Target: vacuolar import and degradation protein from Tubulinosematidae, possibly a single domain of it.

Target sequence: MRIKGEYLLRILSPMELLLEKGSIYSGEQDTVTGPPFKMDMKIEFIDINQLFMCGTFKIFNLTSYHDVINTYFECEIVKDFDIKDEINHWSTFSVYNEIKGDYDINRSNYLFMKIKELFLLPDPSIKSIPGASIDGYYYCFYSRKDDFFKGFYYYETMRNQPPQKILLSRTHPFFSTKGESA

Starting minibinder: MRFFELSRFRFSGMDEEEQIARFAVIAKVFIDAFEEYGNPNPDTIEFLKELEARLEELKKQEE

Structure prediction before any mutation:
């Protein structure tokens, strides 16, 4: 059962209808000096009541030694903007600056999210890859109407680096088992 | 500091059912990665065994 009565009220509220386990979002992460990197986000778990989401990133062609870097991430879904040290991150988003007064996570078109990569896959004992770092954070928003993530990646240890923009849109694994191609 | 110690800090205040659900997702992402990229080295297998042992202890405490 994907949708039930009380879940319909919460899931059909603008937040949760499209953002579910199994969803894949694809797009790019900008760089300071080179071409953008292709990346995929796969959602493995989301529960708005826990303010939590997790899944995996795949980052393609980030270094000459690795065709794909695969990481596990965890996400805090933001309920309020009471943490002053974070406001300078949120204020970079025009959609945040449009919020006048109280933010209601259940009625807003936007979810705001903090994402941290925790370890590499399949070998979590690898702590660093030359030319790549997972010690940073993402600050993002998700748009319910347009079904995309937009945000910035910030380096923890290289504070003078400009943040790297990301933009991820839903991709659908399509398929038909009948012979007619789409 | 080991991977479990980081996860333990993030899950502070969480009840045992929520912890089990989170560890189950982590196990799934490793299984998916093994199927896609091949068998992990022994350190990764040892990590999965530790995760499984923690799940079993949490199940016993729910009795």

All structures and binding effects here are predicted by computation, not measured at the bench.

## Candidate 1

F11W+V25F+A33K may render the binder far less potent than the starting baseline. No reliable pose emerges. In the first helix, V25 rests on target E44, F45 and C54, and A33 on target P122; larger side chains may crowd both spots. Loop residue F11 has no lasting contact.

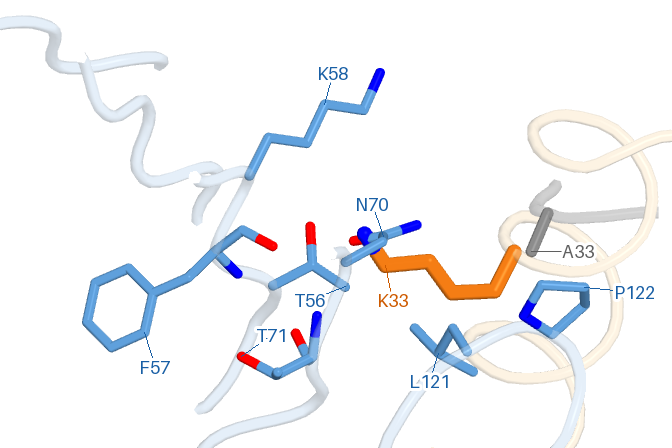
A33K overlaid on the baseline pose near target K58, N70 and P122, with the old side chain gray, the new orange and the target blue. Only one of the repeated predictions is pictured each time, with dashes for its possible hydrogen bonds; some don't hold up in repeat predictions, and the text doesn't count them.

## Candidate 2

With F30H+A33F+P40R, predicted association deteriorates sharply. The placement is uncertain. First-helix F30 covers target F119, L121, P122 and P124, a nonpolar patch that plausibly suits histidine poorly. A33F adds bulk beside target P122, which loop residue P40 only grazes.

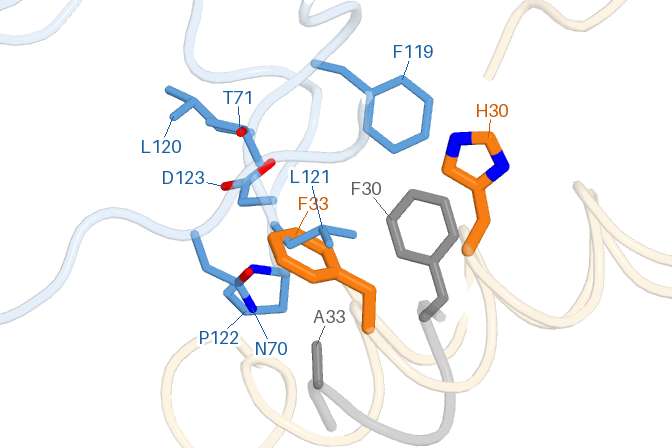
F30H and A33F overlaid on the baseline pose near target F119, L121 and P122.

## Candidate 3

V29M+N41H+D43V is likely a major setback. No dependable pose results. First-helix V29 nestles among target E44, T56, Y72 and L121, where methionine may be too long. N41H replaces a loop residue that hydrogen-bonds to target D123, while second-helix D43 has no stable contact.

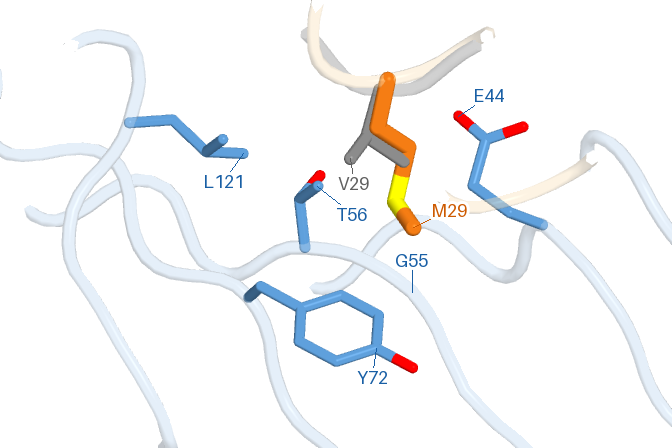
V29M among target E44, T56, Y72 and L121.

## Candidate 4

Variant V29Q+F30L+Y37M+T44Y shows a large loss in predicted affinity. Its position is unresolved. Glutamine brings a polar group to V29's packing site, and rings disappear from F30 and from Y37, which lies against target N70 and P122. Second-helix T44 only skims the target. No single cause can be separated out.

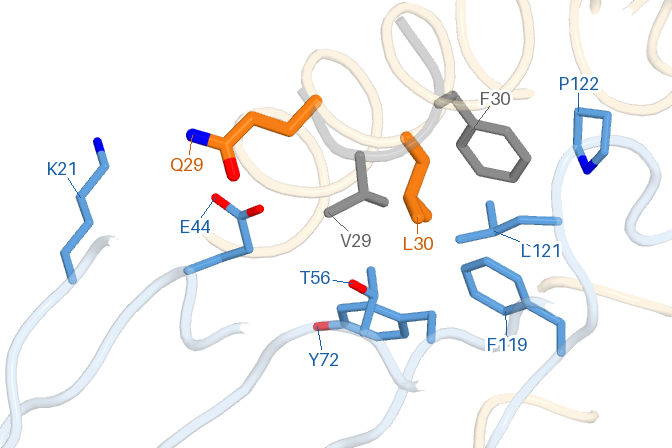
F30L and V29Q overlaid on the baseline pose near target T56, Y72, F119 and L121.

## Candidate 5

V25Q+K28M+F30Y+D43A may leave the binder much less potent. It finds no convincing pose. K28M removes the charge behind a salt bridge to target E44, while V25Q and F30Y add polar groups at packing positions, where burying them could be costly.

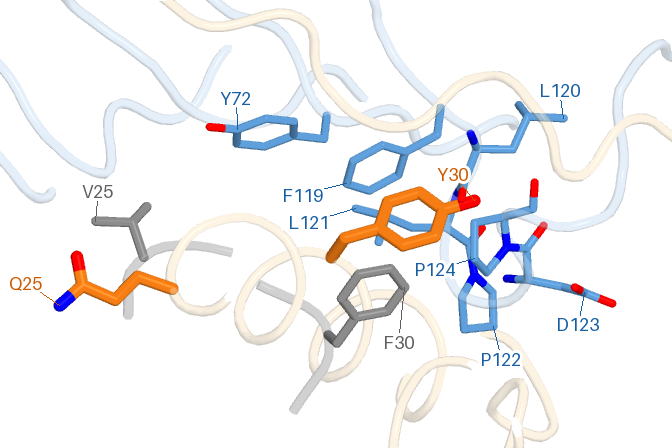
F30Y and V25Q overlaid on the baseline pose near target Y72, F119 and P122.

## Candidate 6

With L6Y+F30V+D43L+F47M, modelled association seems to weaken. The pose is unreliable. Loop residue L6 only brushes target L118, and second-helix D43 and F47 make no persistent contact. Suspicion falls on V30, perhaps too short to reach the target's nonpolar patch.

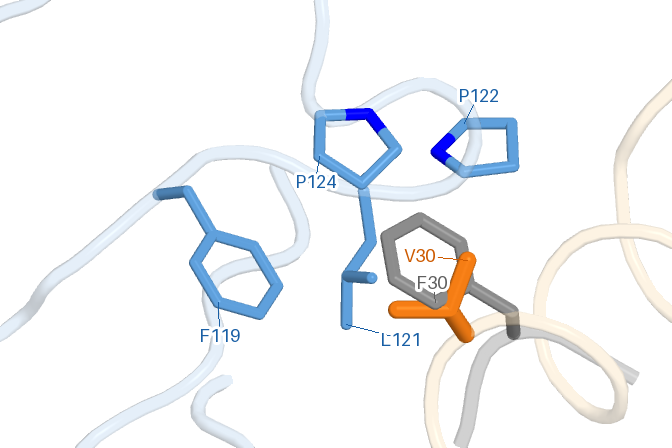
F30V beside target F119, L121, P122 and P124.

## Candidate 7

E18Q+R22E+T44D is likely a setback. In the first helix, Q18 still leans on target Q50. E22 keeps arginine's contact with target F52 but loses its hydrogen bond to target Q50 and sits near target E74, a plausible source of repulsion. D44 gives up threonine's marginal contacts.

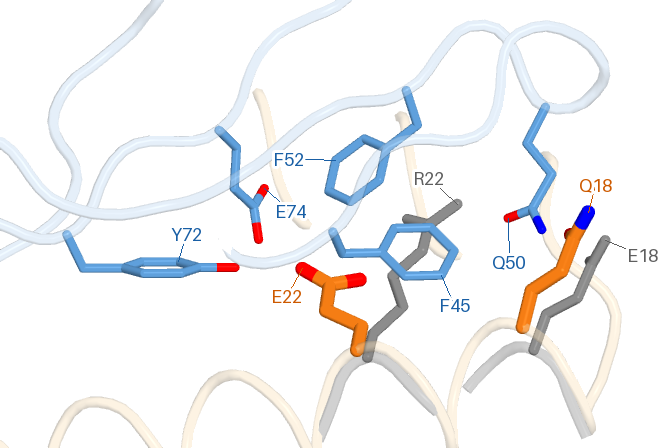
R22E and E18Q near target Q50, F52 and E74.

## Candidate 8

Variant E18T+V25M+D32W loses predicted affinity. No pose is trustworthy. D32W removes a negative charge near target E44, which ought to help, but adds a bulky ring to the first helix. T18 may fall short of target Q50, and M25 may overfill valine's space.

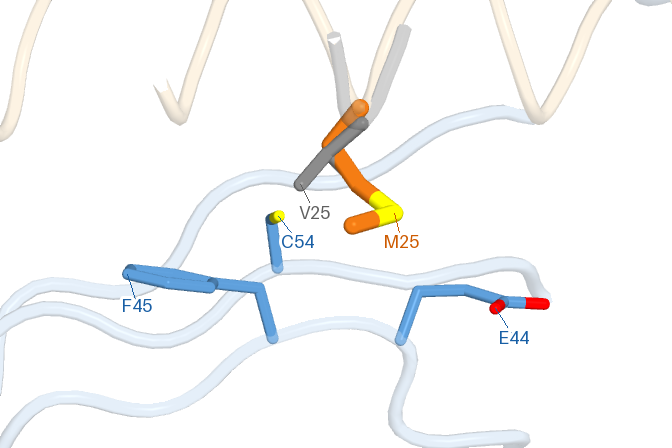
V25M beside target E44, F45 and C54.

## Candidate 9

I26V+V29T+Y37Q may make the binder less potent. Its placement is again doubtful. First-helix I26 packs against target Y72, and valine shortens it. T29 keeps valine's shape but adds a hydroxyl, and Q37 lacks the ring beside target P122. Together they probably thin the nonpolar face.

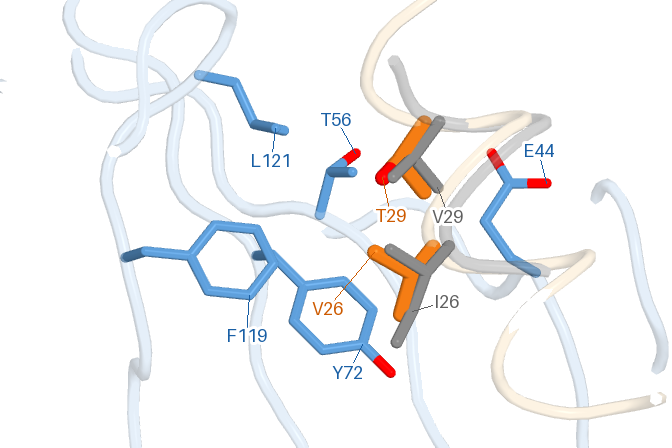
V29T and I26V near target T56, Y72 and L121.

## Candidate 10

With F11Y+V29I+E63Q, predicted association deteriorates. Y11 and terminal Q63 stay off the target. I29 keeps all of valine's partners, but V25 loses target C54 and K28 stops packing against target E44. One extra methyl may be enough to nudge the helix away.

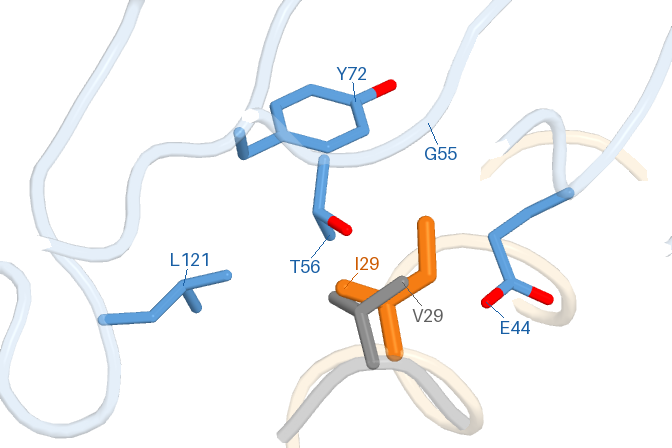
V29I among target E44, T56, Y72 and L121.

## Candidate 11

L6W+E18D+A21T is likely an improvement. The shorter D18 hydrogen-bonds to target Q50, where glutamate only packed. First-helix T21 reaches target F45, which alanine did not. These gains may outweigh W6 leaving target L118 and some lost packing at V25, K28 and F30. All three substitutions enter the baseline.

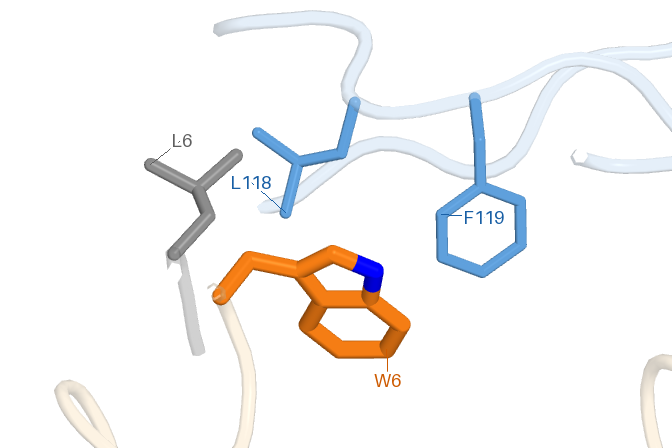
L6W near target L118 and F119.

## Candidate 12

Variant D18L+I26L+A33E+E36L has lower predicted affinity than the new baseline. The binder shifts. L18 packs on target F45, Q50 and F52, L26 adds target F119, and E33 hydrogen-bonds to target N70. However, D18 and R22's hydrogen bonds to target Q50 vanish, as does E36's salt bridge to target K58. The added contacts apparently fail to compensate.

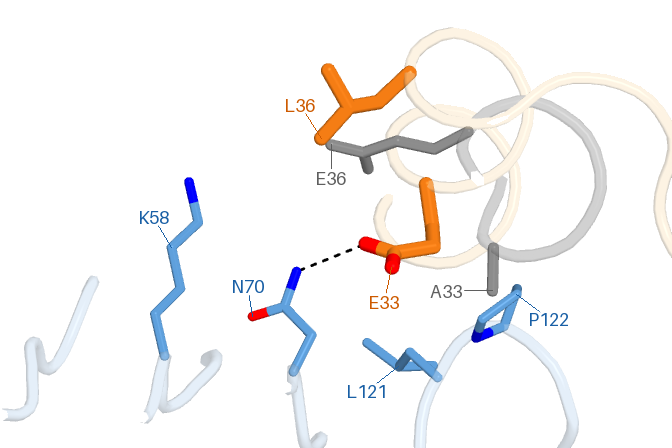
A33E and E36L near target K58, N70 and P122.

## Candidate 13

I26V+D32R+F34Y may render the binder far less potent. No credible pose appears. V26 offers target Y72 less surface, R32 reverses a charge near target E44, and Y34 adds a hydroxyl to a first-helix ring touching target P122. I26V recurs from candidate 9, making it a suspect, though never tested alone.

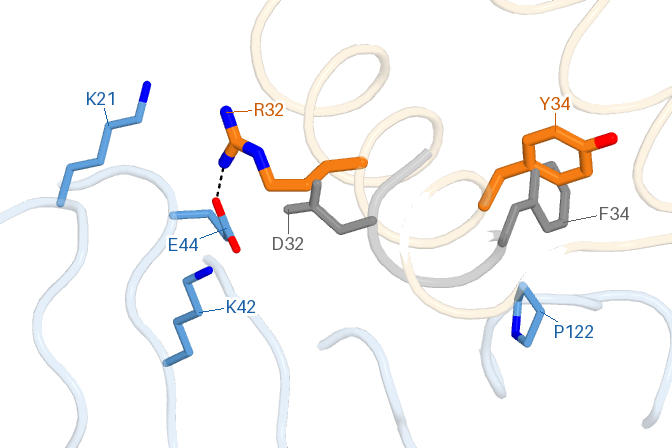
D32R and F34Y near target K42, E44 and P122.

## Candidate 14

With R10Q+R22K+I26L, modelled association seems to worsen. Q10 drops the loop's faint contacts with target F52 and E74, and L26 still meets target Y72. K22 stays on target F52 but trades the hydrogen bond to target Q50 for a salt bridge to target E74. Positive charge alone may not replace arginine's broad, flat tip.

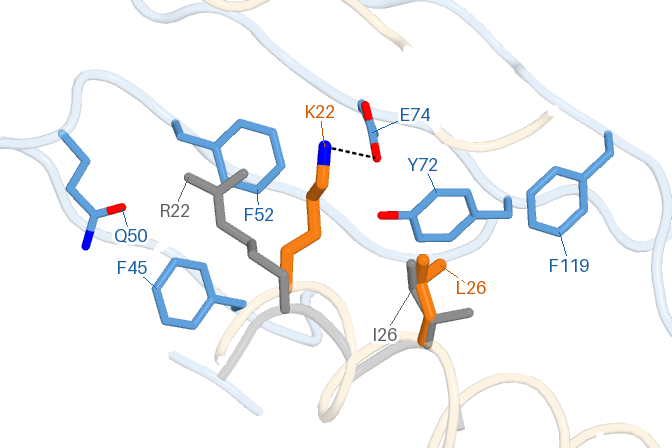
R22K and I26L near target Q50, F52, Y72 and E74.

## Candidate 15

F30M+Y37E+E52L is likely a step forward. M30 retains only target P124, E37 only target P122, and second-helix L52 makes no lasting contact. The binder repositions, bringing M14 onto target F52, D18 against target Q50 and R22 against target E74, while R22's hydrogen bond and some V25 and V29 packing disappear. The new seating may explain the gain, as the substituted residues' own contacts do not. This becomes the baseline.

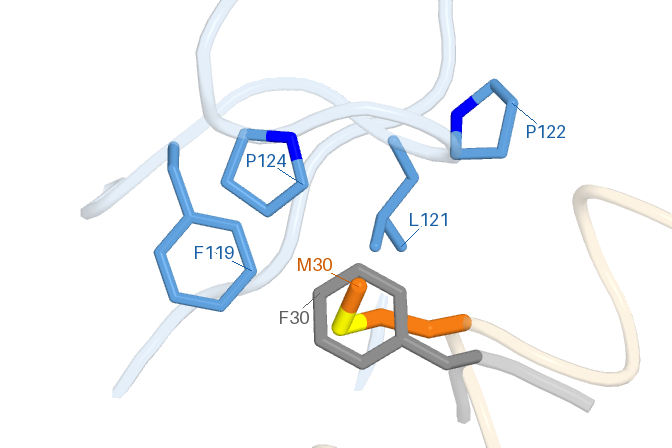
F30M near target F119, L121, P122 and P124.

## Candidate 16

Variant M1Q+E5K+I26Y suffers a large drop in predicted affinity. The pose moves. Q1 reaches target E156, F4 gains target K116, and K5 stays clear. Y26 keeps target Y72 but loses target F119, while M14 leaves target F52 and R22 stops packing on target E74. The bulky ring may unseat the helix.

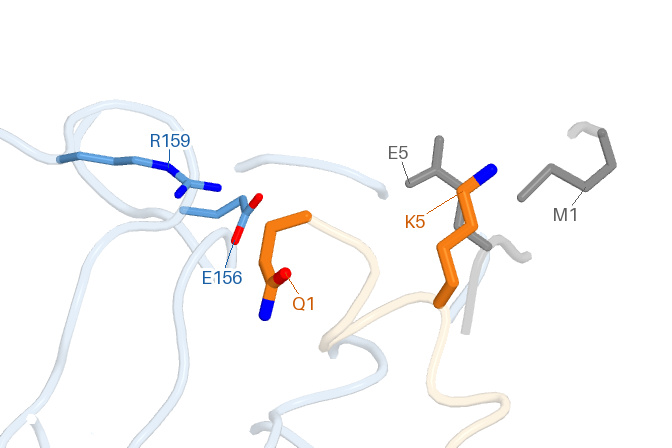
M1Q and E5K near target E156 and R159, with the old binder overlaid on the new pose.

## Candidate 17

F3V may make the binder more potent. In the N-terminal loop, F3 hardly reaches target E156, whereas V3 packs against target Y137 and R159. Neighboring F4 gains target K114, K116 and Y137, although W6 loses target K114. The smaller side chain probably lets the loop settle closer. This lone substitution earns the credit and joins the baseline.

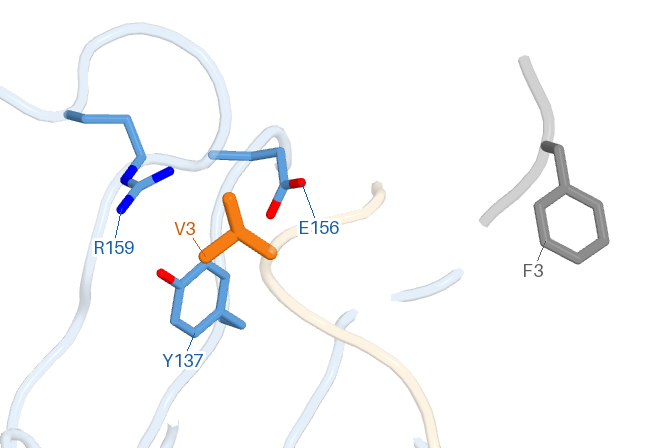
F3V near target Y137, E156 and R159, with the old binder overlaid on the new pose.

## Candidate 18

With M14L+D32R+F34Y+E62L, predicted association improves. Loop residue L14 keeps target F52 and adds target Q50, to which D15 and D18 now hydrogen-bond. R32 turns a like-charge approach to target E44 into a salt bridge, despite lying near target K42. Y34 stays on target P122, L62 is off the interface, and V3 and F4 shed some contacts. All four substitutions are kept, so D32R+F34Y, also present in candidate 13, is acceptable in this context.

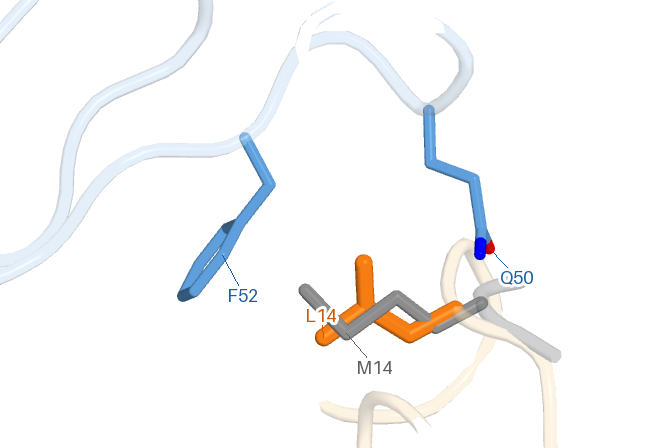
M14L beside target Q50 and F52.

## Best design

Candidate 18 is the best overall, predicted to bind far better than the start, with a confidently modelled interface.

Final sequence: MRVFEWSRFRFSGLDEEDQITRFAVIAKVMIRAYEEEGNPNPDTIEFLKELLARLEELKKQLE

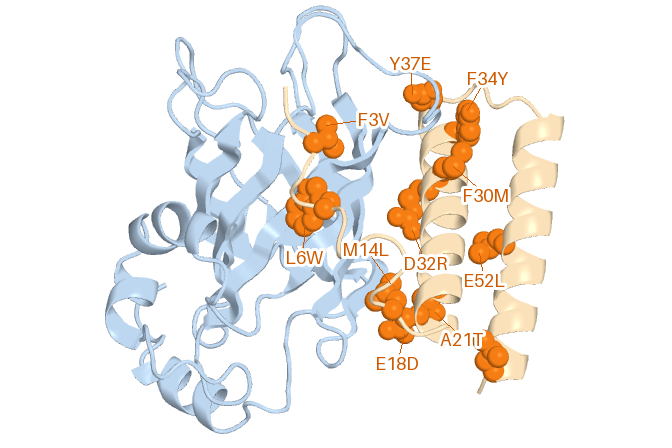
The final complex, with the target pale blue, the binder pale orange and side chains changed from the start as orange spheres.

## What this target wants

The predictions favor a helix lying across the target's strands with compact nonpolar side chains: V25 on target E44 and C54, I26 on target Y72 and F119, V29 on target T56 and L121, and A33 on target L121 and P122. Every candidate altering these positions fares worse, though always with other substitutions present. Methionine can replace F30 against target P124.

At one end, the models favor L14 and R22 on target F52, T21 on target F45, and D15 and D18 hydrogen-bonding to target Q50. Complementary charges line the interface: R22 with target E74, K28 and R32 with target E44, and E36 with target K58. In the loop, W6 meets target K116, F9 meets target E76 and K114, and position 3 prefers valine to phenylalanine, the only individually isolated gain.

The predictions argue against added bulk or polarity at 25, 26, 29 and 33, trimming I26, replacing R22, and exchanging hydrogen bonds and salt bridges for more nonpolar contact.